The target is a MoaD/ThiS family protein from the archaeal class Thermoprotei, possibly a single domain of it, and the binder is an antibody Fv.

Target sequence: MNNFIKIKVRYLGSLSIEITSEEEYTFDQEISLRDLLKKLLERHEKLERVISSKGDLKPGYMMFINEIDYQLIGLDYVFKESSEIVIMPISHGGDI

Starting design: VH: QVQLQESGPGLVKPSETLSLTCSISGVSVSGYALSWIRQSPGKGLEWIGYITRSETTYYNPSLKSRLTISVDTSKNQFSLKITSVTAADTAVYYCASYYYVDNKLYVYWGQGTPVTVSS VL: EIVLTQSPATLSVSPGGRASLSCRASQSNVYSFSWYQQKPGQAPRLVIYGSSRLATDISPRFSGSRSGTDFNLTISRMQSGDFAVYFCQQLYIGVFTFGQGTKLEIK

A model of the two together, with the target as the first chain:
Amino acid sequence: MNNFIKIKVRYLGSLSIEITSEEEYTFDQEISLRDLLKKLLERHEKLERVISSKGDLKPGYMMFINEIDYQLIGLDYVFKESSEIVIMPISHGGDI
Amino acid sequence: QVQLQESGPGLVKPSETLSLTCSISGVSVSGYALSWIRQSPGKGLEWIGYITRSETTYYNPSLKSRLTISVDTSKNQFSLKITSVTAADTAVYYCASYYYVDNKLYVYWGQGTPVTVSS
Amino acid sequence: EIVLTQSPATLSVSPGGRASLSCRASQSNVYSFSWYQQKPGQAPRLVIYGSSRLATDISPRFSGSRSGTDFNLTISRMQSGDFAVYFCQQLYIGVFTFGQGTKLEIK
């Protein structure tokens, strides 16, 4: 019996229009946050201004994993359970 | 078992530099996001700054021009310097570390070290 | 900057009772939100993270929730160890902001 890891990705702000509002990925093995970001870029060329080819989040964007800022977690975090990721621009969604 | 311990002088003269060290045991400092927080009488908690696991630093904008935060992996230590201190910098200083594993967030705090700025 | 305003400043509750604490954010762009407990002479302790996720070793008598810019912490069946000061905290764009605290005391 296979255990799958499902990762829901939500795009907020202008990304919800430019990319999609949400999507889901299913993996049959563990995946790092960095490698997940590379896969998002592979699927959506328009994410090139958000995600570097090395799987880094570019300045001007923020990301939350299960409602925790990814900067507390680190890009080398390995998903072992299904999770939710939120990506959004740091636009004026708050005071900038 | 992760433990954090702040150390440094408890008394600092106005205009001088406050320098604190957080020693971490049980884990490597390089595996954690780390922050400094202070608490003054009657003012509650104030965040000072933090360093991410990718070694990006963020400083409280109101203190930024006076702050330096650094990590020494060889000593397993996390350091804070605040230059040109005034009485407003009198507080208990805490270091804290952040660790996320198995979909759970762990936050570890030191016991705090009081610092008084006085002539 | 996001300001977190806690209410009430002090809340008196009988042992075995229920406490409800509020924290209001000045802006809706709060995406990383936590509650901390602090007893006299001790460092703060994480109680809730991600608005509603229970921290390790925290009793399920603690519950967190969010409605828009309003965040709530409830504690059921109050025990002696629950009387403390509670702080809300958010993290946005690398900046932590704390509320001013709510003191929860024995009625």

Residues are numbered sequentially along each chain, not by an antibody scheme. The site runs from target Met62 and Phe64 on a strand, through a loop spanning Asn66 to Asp69, into a short helix of Gln71, Leu72 and Ile73. Target Tyr77 and several residues nearer the C-terminus flank it. All structures and binding effects described here are inferred by computation, not observed in experiments.

## Round 1: Light-chain position 31

Light-chain p.Tyr31Arg is a predicted improvement on the starting design. In CDR-L1, the tyrosine lies against target Phe64 and Met88. Arginine keeps the Phe64 contact and adds a salt bridge to target Glu67. That pairing seems to outweigh the nearby positive charge of target Arg10 and some losses elsewhere, including the salt bridge from heavy-chain Arg53 to target Asp76. The variant becomes the running best.

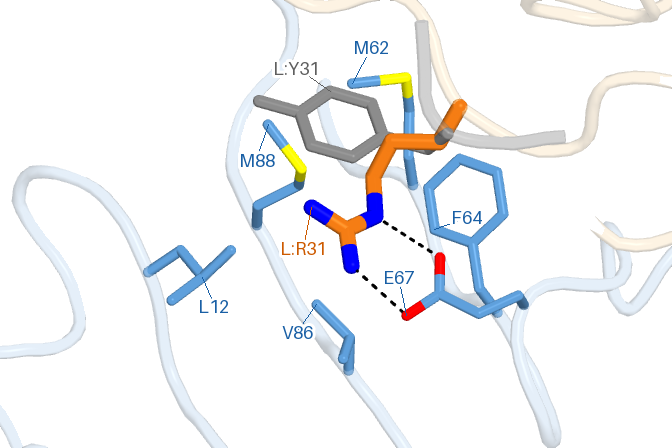
Light-chain p.Tyr31Arg, with the old side chain in gray, the new one in orange, and target residues including Phe64, Glu67 and Met88 in blue. Throughout, dashed lines are the polar contacts of just the one model drawn; only those that persist from model to model count as bonds in the text.

## Round 2: CDR-H2, CDR-L1 and CDR-L3

Within the binding region, heavy-chain p.Tyr58Leu + light-chain p.Asn29Gln + light-chain p.Leu91Tyr is predicted to disfavor binding. Heavy-chain Leu58 still touches target Gln71 but cannot hydrogen-bond to it, and light-chain Gln29 leaves target Ser91. Light-chain Tyr91 gains a hydrogen bond to target Asp69 while giving up target Leu72. The salt bridge to target Glu67 also goes. Any of these losses could be responsible, and the set is dropped.

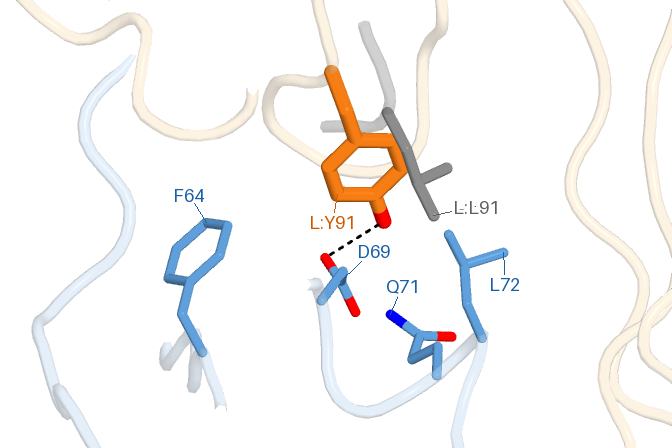
Light-chain p.Leu91Tyr beside target Phe64, Asp69, Gln71 and Leu72.

## Round 3: CDR-H3 and CDR-L2

Carrying heavy-chain p.Tyr100Lys + light-chain p.Arg53Ser, the binder is severely impaired in predicted binding. In the running best, heavy-chain Tyr100 rests among target Ile68, Ile73 and Tyr77, and both it and light-chain Arg53 hydrogen-bond to target Asn66. The variant cannot be placed reliably, so its contacts are unknown. A charged lysine probably suits that hydrophobic patch poorly, though its effect is not isolated. Neither mutation is kept.

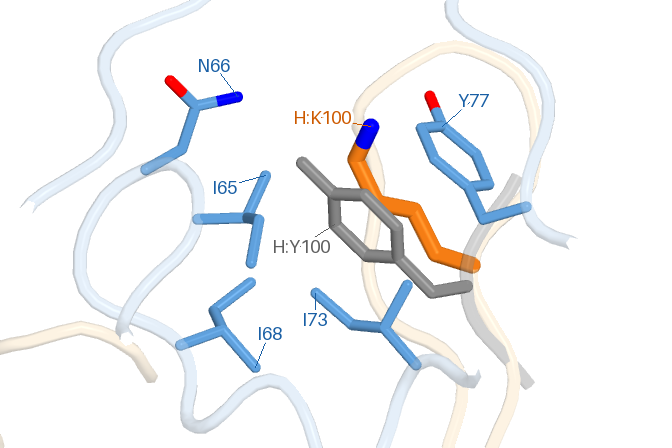
Heavy-chain p.Tyr100Lys, superimposed on the earlier pose, with target Asn66, Ile68, Ile73 and Tyr77.

## Round 4: Light-chain position 94

If light-chain p.Gly94Ser is introduced, binding is expected to stay about the same. The CDR-L3 glycine only grazes target Gln71, whereas serine hydrogen-bonds to it, and light-chain Phe96 now meets target Leu72. Perhaps the new bond merely replaces one with water. The running best retains glycine.

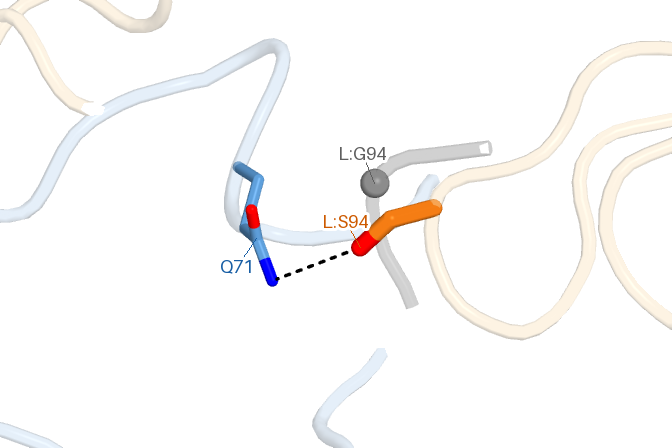
Light-chain p.Gly94Ser next to target Gln71.

## Round 5: Light-chain position 49

With light-chain p.Tyr49Arg applied, predicted binding is reduced. This framework position stays against target Ile68, and the arginine adds a hydrogen bond to the backbone of target Asn66. However, light-chain Arg31 loses its salt bridge and light-chain Arg53 no longer leans on target Asn66. Another positive charge may unsettle those arginines enough to outweigh the gains here and elsewhere. The tyrosine stays.

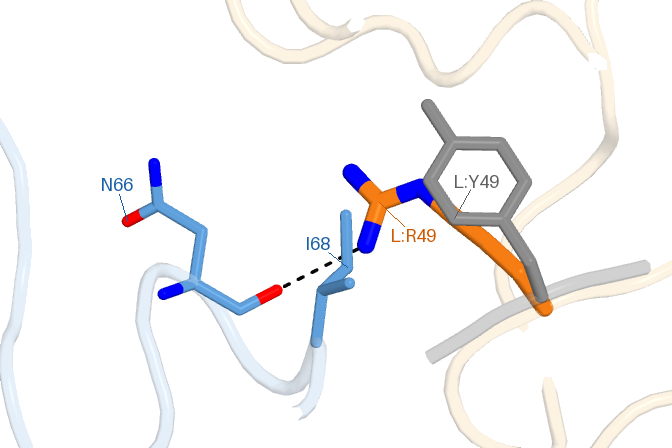
Light-chain p.Tyr49Arg with target Asn66 and Ile68.

## Round 6: CDR-H3 and CDR-L1

What heavy-chain p.Asp102Asn + light-chain p.Arg31Tyr does to modelled binding is reduce it. Heavy-chain residue 102 hardly reaches the target in either form. The restored tyrosine covers target Leu12, Phe64 and Met88, and target Glu67 regains a hydrogen bond from light-chain Ser51 but loses its salt bridge. Read alongside round 1, this points to the reversion as the likely cost. The pair is discarded.

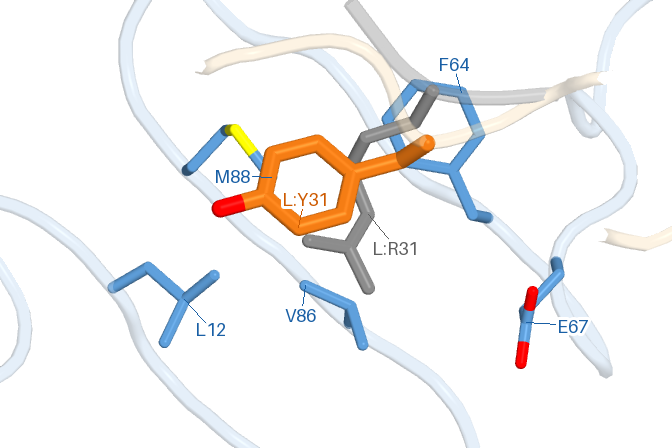
Light-chain p.Arg31Tyr among target Leu12, Phe64, Glu67 and Met88.

## Round 7: CDR-H2, CDR-H3 and CDR-L3

Heavy-chain p.Arg53Thr + heavy-chain p.Tyr98Val + light-chain p.Tyr92Ser gives essentially no predicted change from the running best. Threonine loses the arginine's hydrogen bond to the backbone of target Ile73, and serine largely lets go of target Met62. Valine still reaches target Leu72, while light-chain Asn29 gains a bond to the backbone of target Ile90. Either the large side chains contribute little here or the effects cancel. The set is not carried forward.

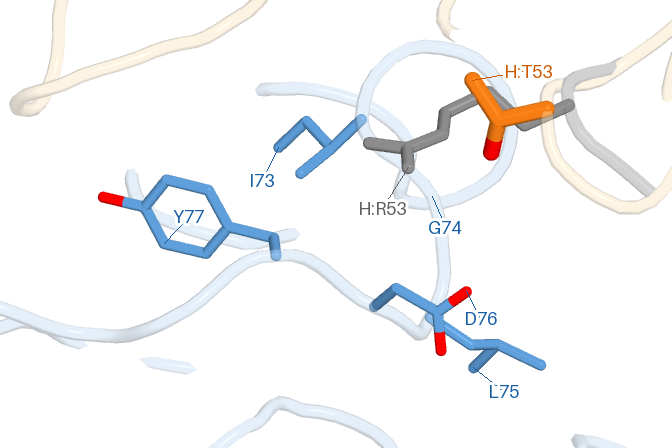
Heavy-chain p.Arg53Thr near target Ile73, Gly74 and Asp76.

## Round 8: Light-chain position 29

Light-chain p.Asn29Asp, within CDR-L1, is computed to favor binding. Asparagine simply rests against target Ser91. Aspartate hydrogen-bonds to both its side chain and its backbone, and also touches target Met62. A carboxylate is a strong acceptor, which plausibly explains the gain despite lost heavy-chain contacts with target Gln71 and Leu72. The mutation joins the running best.

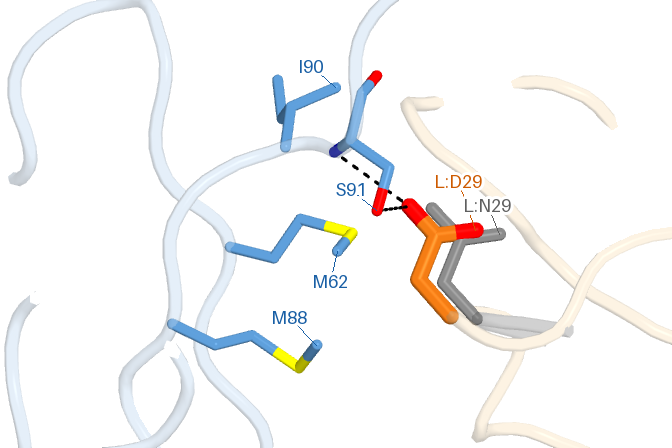
Light-chain p.Asn29Asp with target Met62, Met88, Ile90 and Ser91.

## Round 9: Light-chain position 50

Carrying light-chain p.Gly50Asp, the binder is predicted to bind far more weakly than the running best. This CDR-L2 glycine just brushes target Glu67, and no dependable complex emerges for the variant. Aspartate would bring bulk and negative charge next to that glutamate, so crowding and repulsion are both plausible. Glycine is retained.

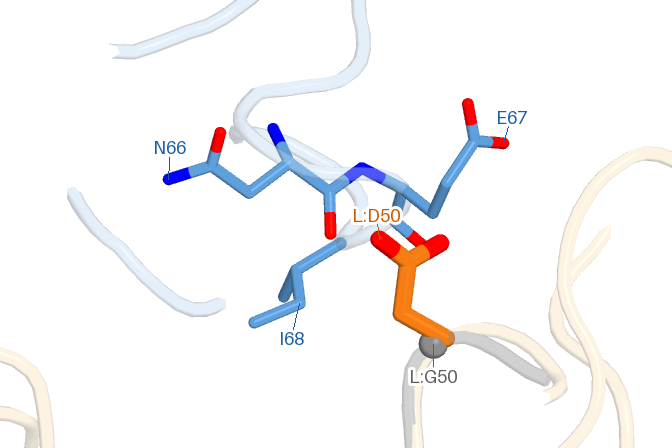
Light-chain p.Gly50Asp, overlaid on the earlier pose, beside target Asn66, Glu67 and Ile68.

## Round 10: CDR-H1, CDR-L1 and CDR-L3

If heavy-chain p.Tyr32His + light-chain p.Ser32Thr + light-chain p.Gly94Asn is introduced, binding is expected to improve. Heavy-chain residue 32 makes no lasting target contact before or after. Light-chain Ser32 touches target Phe64, whereas threonine hydrogen-bonds to the backbone of target Glu67 and Asp69, its branched side chain perhaps holding the hydroxyl in place.

Light-chain Asn94 bonds to target Gln71 as heavy-chain Tyr58 releases it, and heavy-chain Tyr50 and Thr52 return to the target helix. The credit cannot be assigned to any one mutation, and all three go forward.

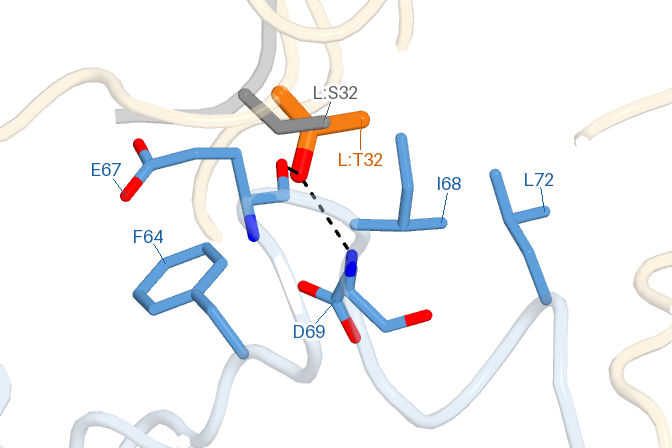
Light-chain p.Ser32Thr alongside target Phe64, Glu67, Ile68 and Asp69.

## Round 11: CDR-H1 and CDR-H3

With heavy-chain p.Gly31Asp + heavy-chain p.Val101Glu applied, predicted binding is enhanced. In both forms, heavy-chain residue 31 has no persistent target contact and heavy-chain residue 101 only skims target Tyr77. The contacts do not explain this gain. Both mutations enter the running best.

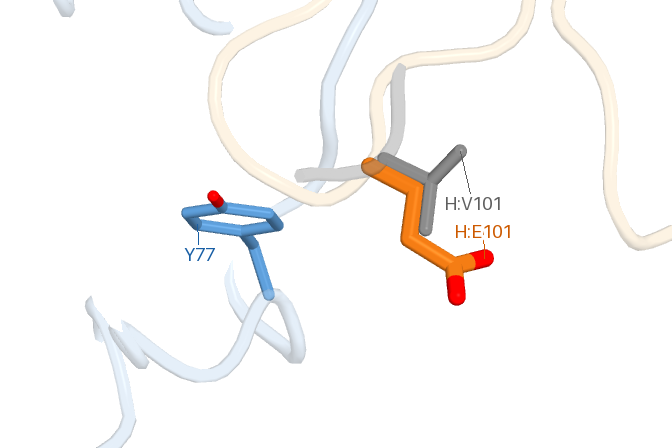
Heavy-chain p.Val101Glu near target Tyr77.

## Round 12: Heavy-chain loops and light-chain framework

What heavy-chain p.Arg53Lys + heavy-chain p.Tyr98Arg + light-chain p.Tyr49Pro does to computed binding is reduce it sharply. In the running best, heavy-chain Arg53 lies along target Gln71 to Gly74 and again pairs with target Asp76. Lysine holds none of this.

Heavy-chain Arg98 bonds to the backbone of target Leu72 in place of the tyrosine's packing, and the proline abandons target Ile68. The binder shifts, and heavy-chain Ala33 and Tyr50 lose target Leu72 as heavy-chain Leu105 picks it up. A disrupted seat for the helix is a likely cause, and the set is dropped.

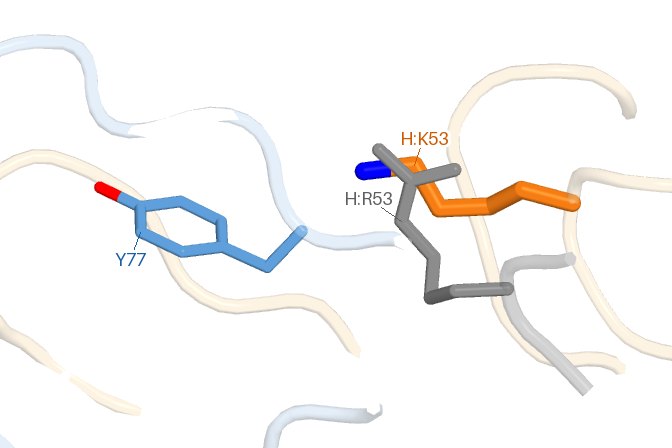
Heavy-chain p.Arg53Lys, with the old binder superimposed on the new pose and target Tyr77 shown.

## Round 13: CDR-H2 and CDR-L3

Heavy-chain p.Arg53Val + light-chain p.Tyr92Phe + light-chain p.Asn94Pro is a large predicted regression from the running best. Valine keeps the main-chain bond to target Gln71 but loses the polar links to target Ile73 and Asp76. Phenylalanine still covers target Met62 but lacks the hydroxyl for target Ser91, and proline gives up target Gln71.

Light-chain Leu91 and Ile93 lose contacts too, suggesting that proline distorts CDR-L3. Since round 7 tolerates threonine at heavy-chain position 53, losing the arginine need not be the main cause. None is kept.

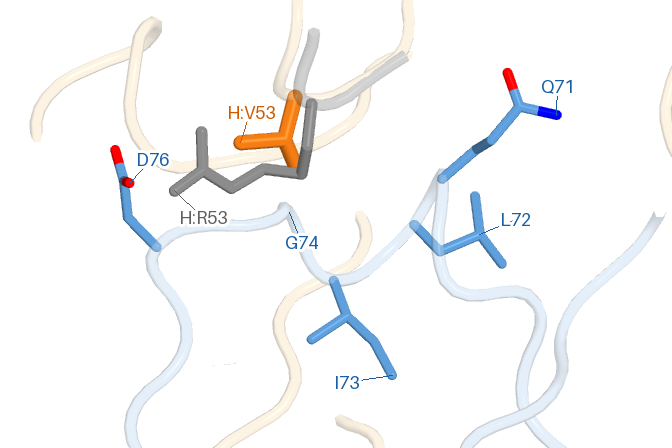
Heavy-chain p.Arg53Val beside target Gln71, Ile73, Gly74 and Asp76.

## Round 14: Light-chain position 32

Light-chain p.Thr32Tyr, within CDR-L1, is predicted to disfavor binding strongly. The ring contacts target Ile68 and Leu72, but the bonds to the backbone of target Glu67 and Asp69 vanish. Heavy-chain Arg53 also loses part of its hold on the helix. Tyrosine is probably too large to let the target loop sit close, and threonine stays.

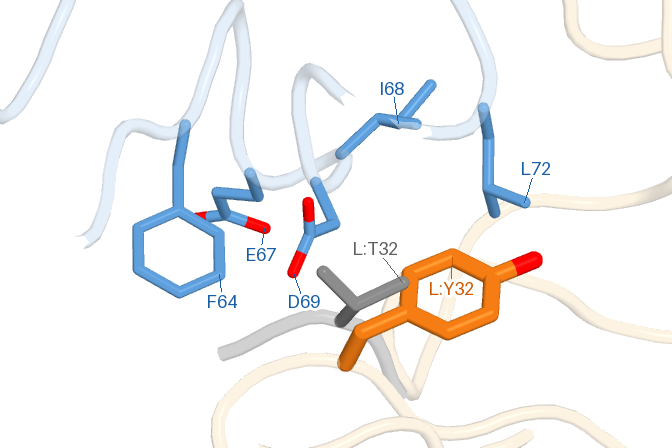
Light-chain p.Thr32Tyr with target Glu67, Ile68, Asp69 and Leu72.

## Round 15: CDR-H3 and light-chain position 32

Carrying heavy-chain p.Tyr100Val + heavy-chain p.Asn103Trp + light-chain p.Thr32Arg, the binder is greatly impaired in modelled binding. In the running best, heavy-chain Tyr100 fills its hydrophobic patch, heavy-chain Asn103 hydrogen-bonds to target Asn66, Ser82 and Ser83, and light-chain Thr32 holds the loop backbone. The variant has no trustworthy placement. Valine may underfill the patch while tryptophan and arginine crowd their sites, but these effects cannot be separated. The set is discarded.

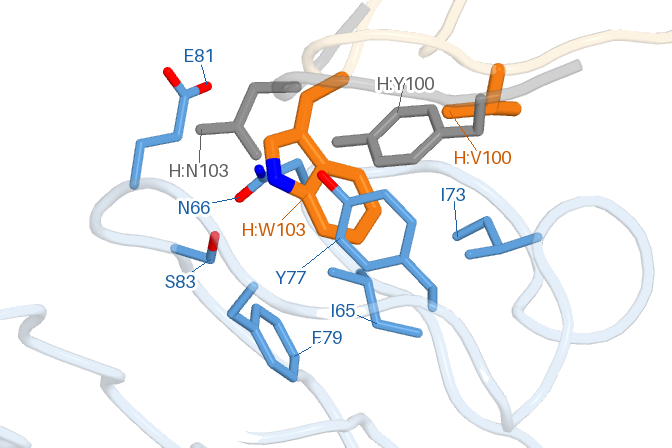
Heavy-chain p.Tyr100Val + heavy-chain p.Asn103Trp with target Ile65, Asn66, Ile73, Tyr77 and Ser83.

## The final design

The best design overall comes from round 11 and is predicted to bind far better than the start. It carries heavy-chain p.Gly31Asp + p.Tyr32His + p.Val101Glu and light-chain p.Asn29Asp + p.Tyr31Arg + p.Ser32Thr + p.Gly94Asn.

Final design: VH: QVQLQESGPGLVKPSETLSLTCSISGVSVSDHALSWIRQSPGKGLEWIGYITRSETTYYNPSLKSRLTISVDTSKNQFSLKITSVTAADTAVYYCASYYYEDNKLYVYWGQGTPVTVSS VL: EIVLTQSPATLSVSPGGRASLSCRASQSDVRTFSWYQQKPGQAPRLVIYGSSRLATDISPRFSGSRSGTDFNLTISRMQSGDFAVYFCQQLYINVFTFGQGTKLEIK

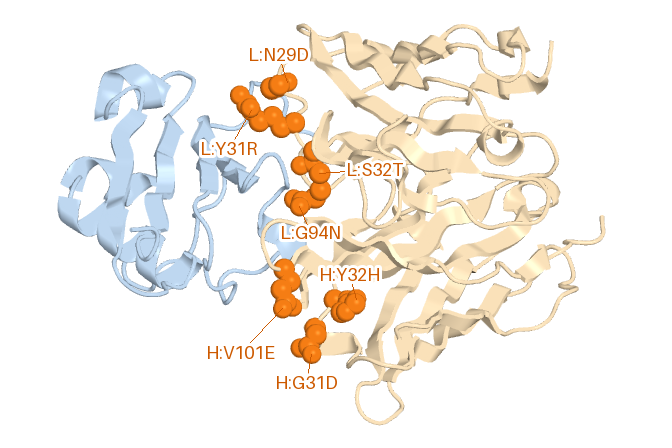
The final complex, with the target in pale blue, the binder in pale orange, and side chains that differ from the start as orange spheres.

## What this target wants

The predictions favor a hydrophobic center with well-matched polar contacts around it. Heavy-chain Ala33, Tyr50 and Tyr98 and light-chain Leu91 surround target Leu72, while heavy-chain Tyr100 and light-chain Tyr49 cover target Ile68.

The best-supported polar choices are light-chain Arg31, opposite target Glu67, and light-chain Asp29, accepting a hydrogen bond from target Ser91. Light-chain position 32 appears to need a small hydroxyl side chain for the loop backbone. Heavy-chain Arg53 and Asn103 and light-chain Asn94 add further hydrogen bonds, though their individual worth is not established. Acidic residues at heavy-chain positions 31 and 101 are favored together, for no evident structural reason.

The predictions argue against aspartate at light-chain position 50, bulk at light-chain position 32 and arginine at light-chain position 49. With less certainty, because the evidence comes from combined mutations, they also discourage positive charges at heavy-chain positions 98 and 100 and proline at light-chain positions 49 and 94.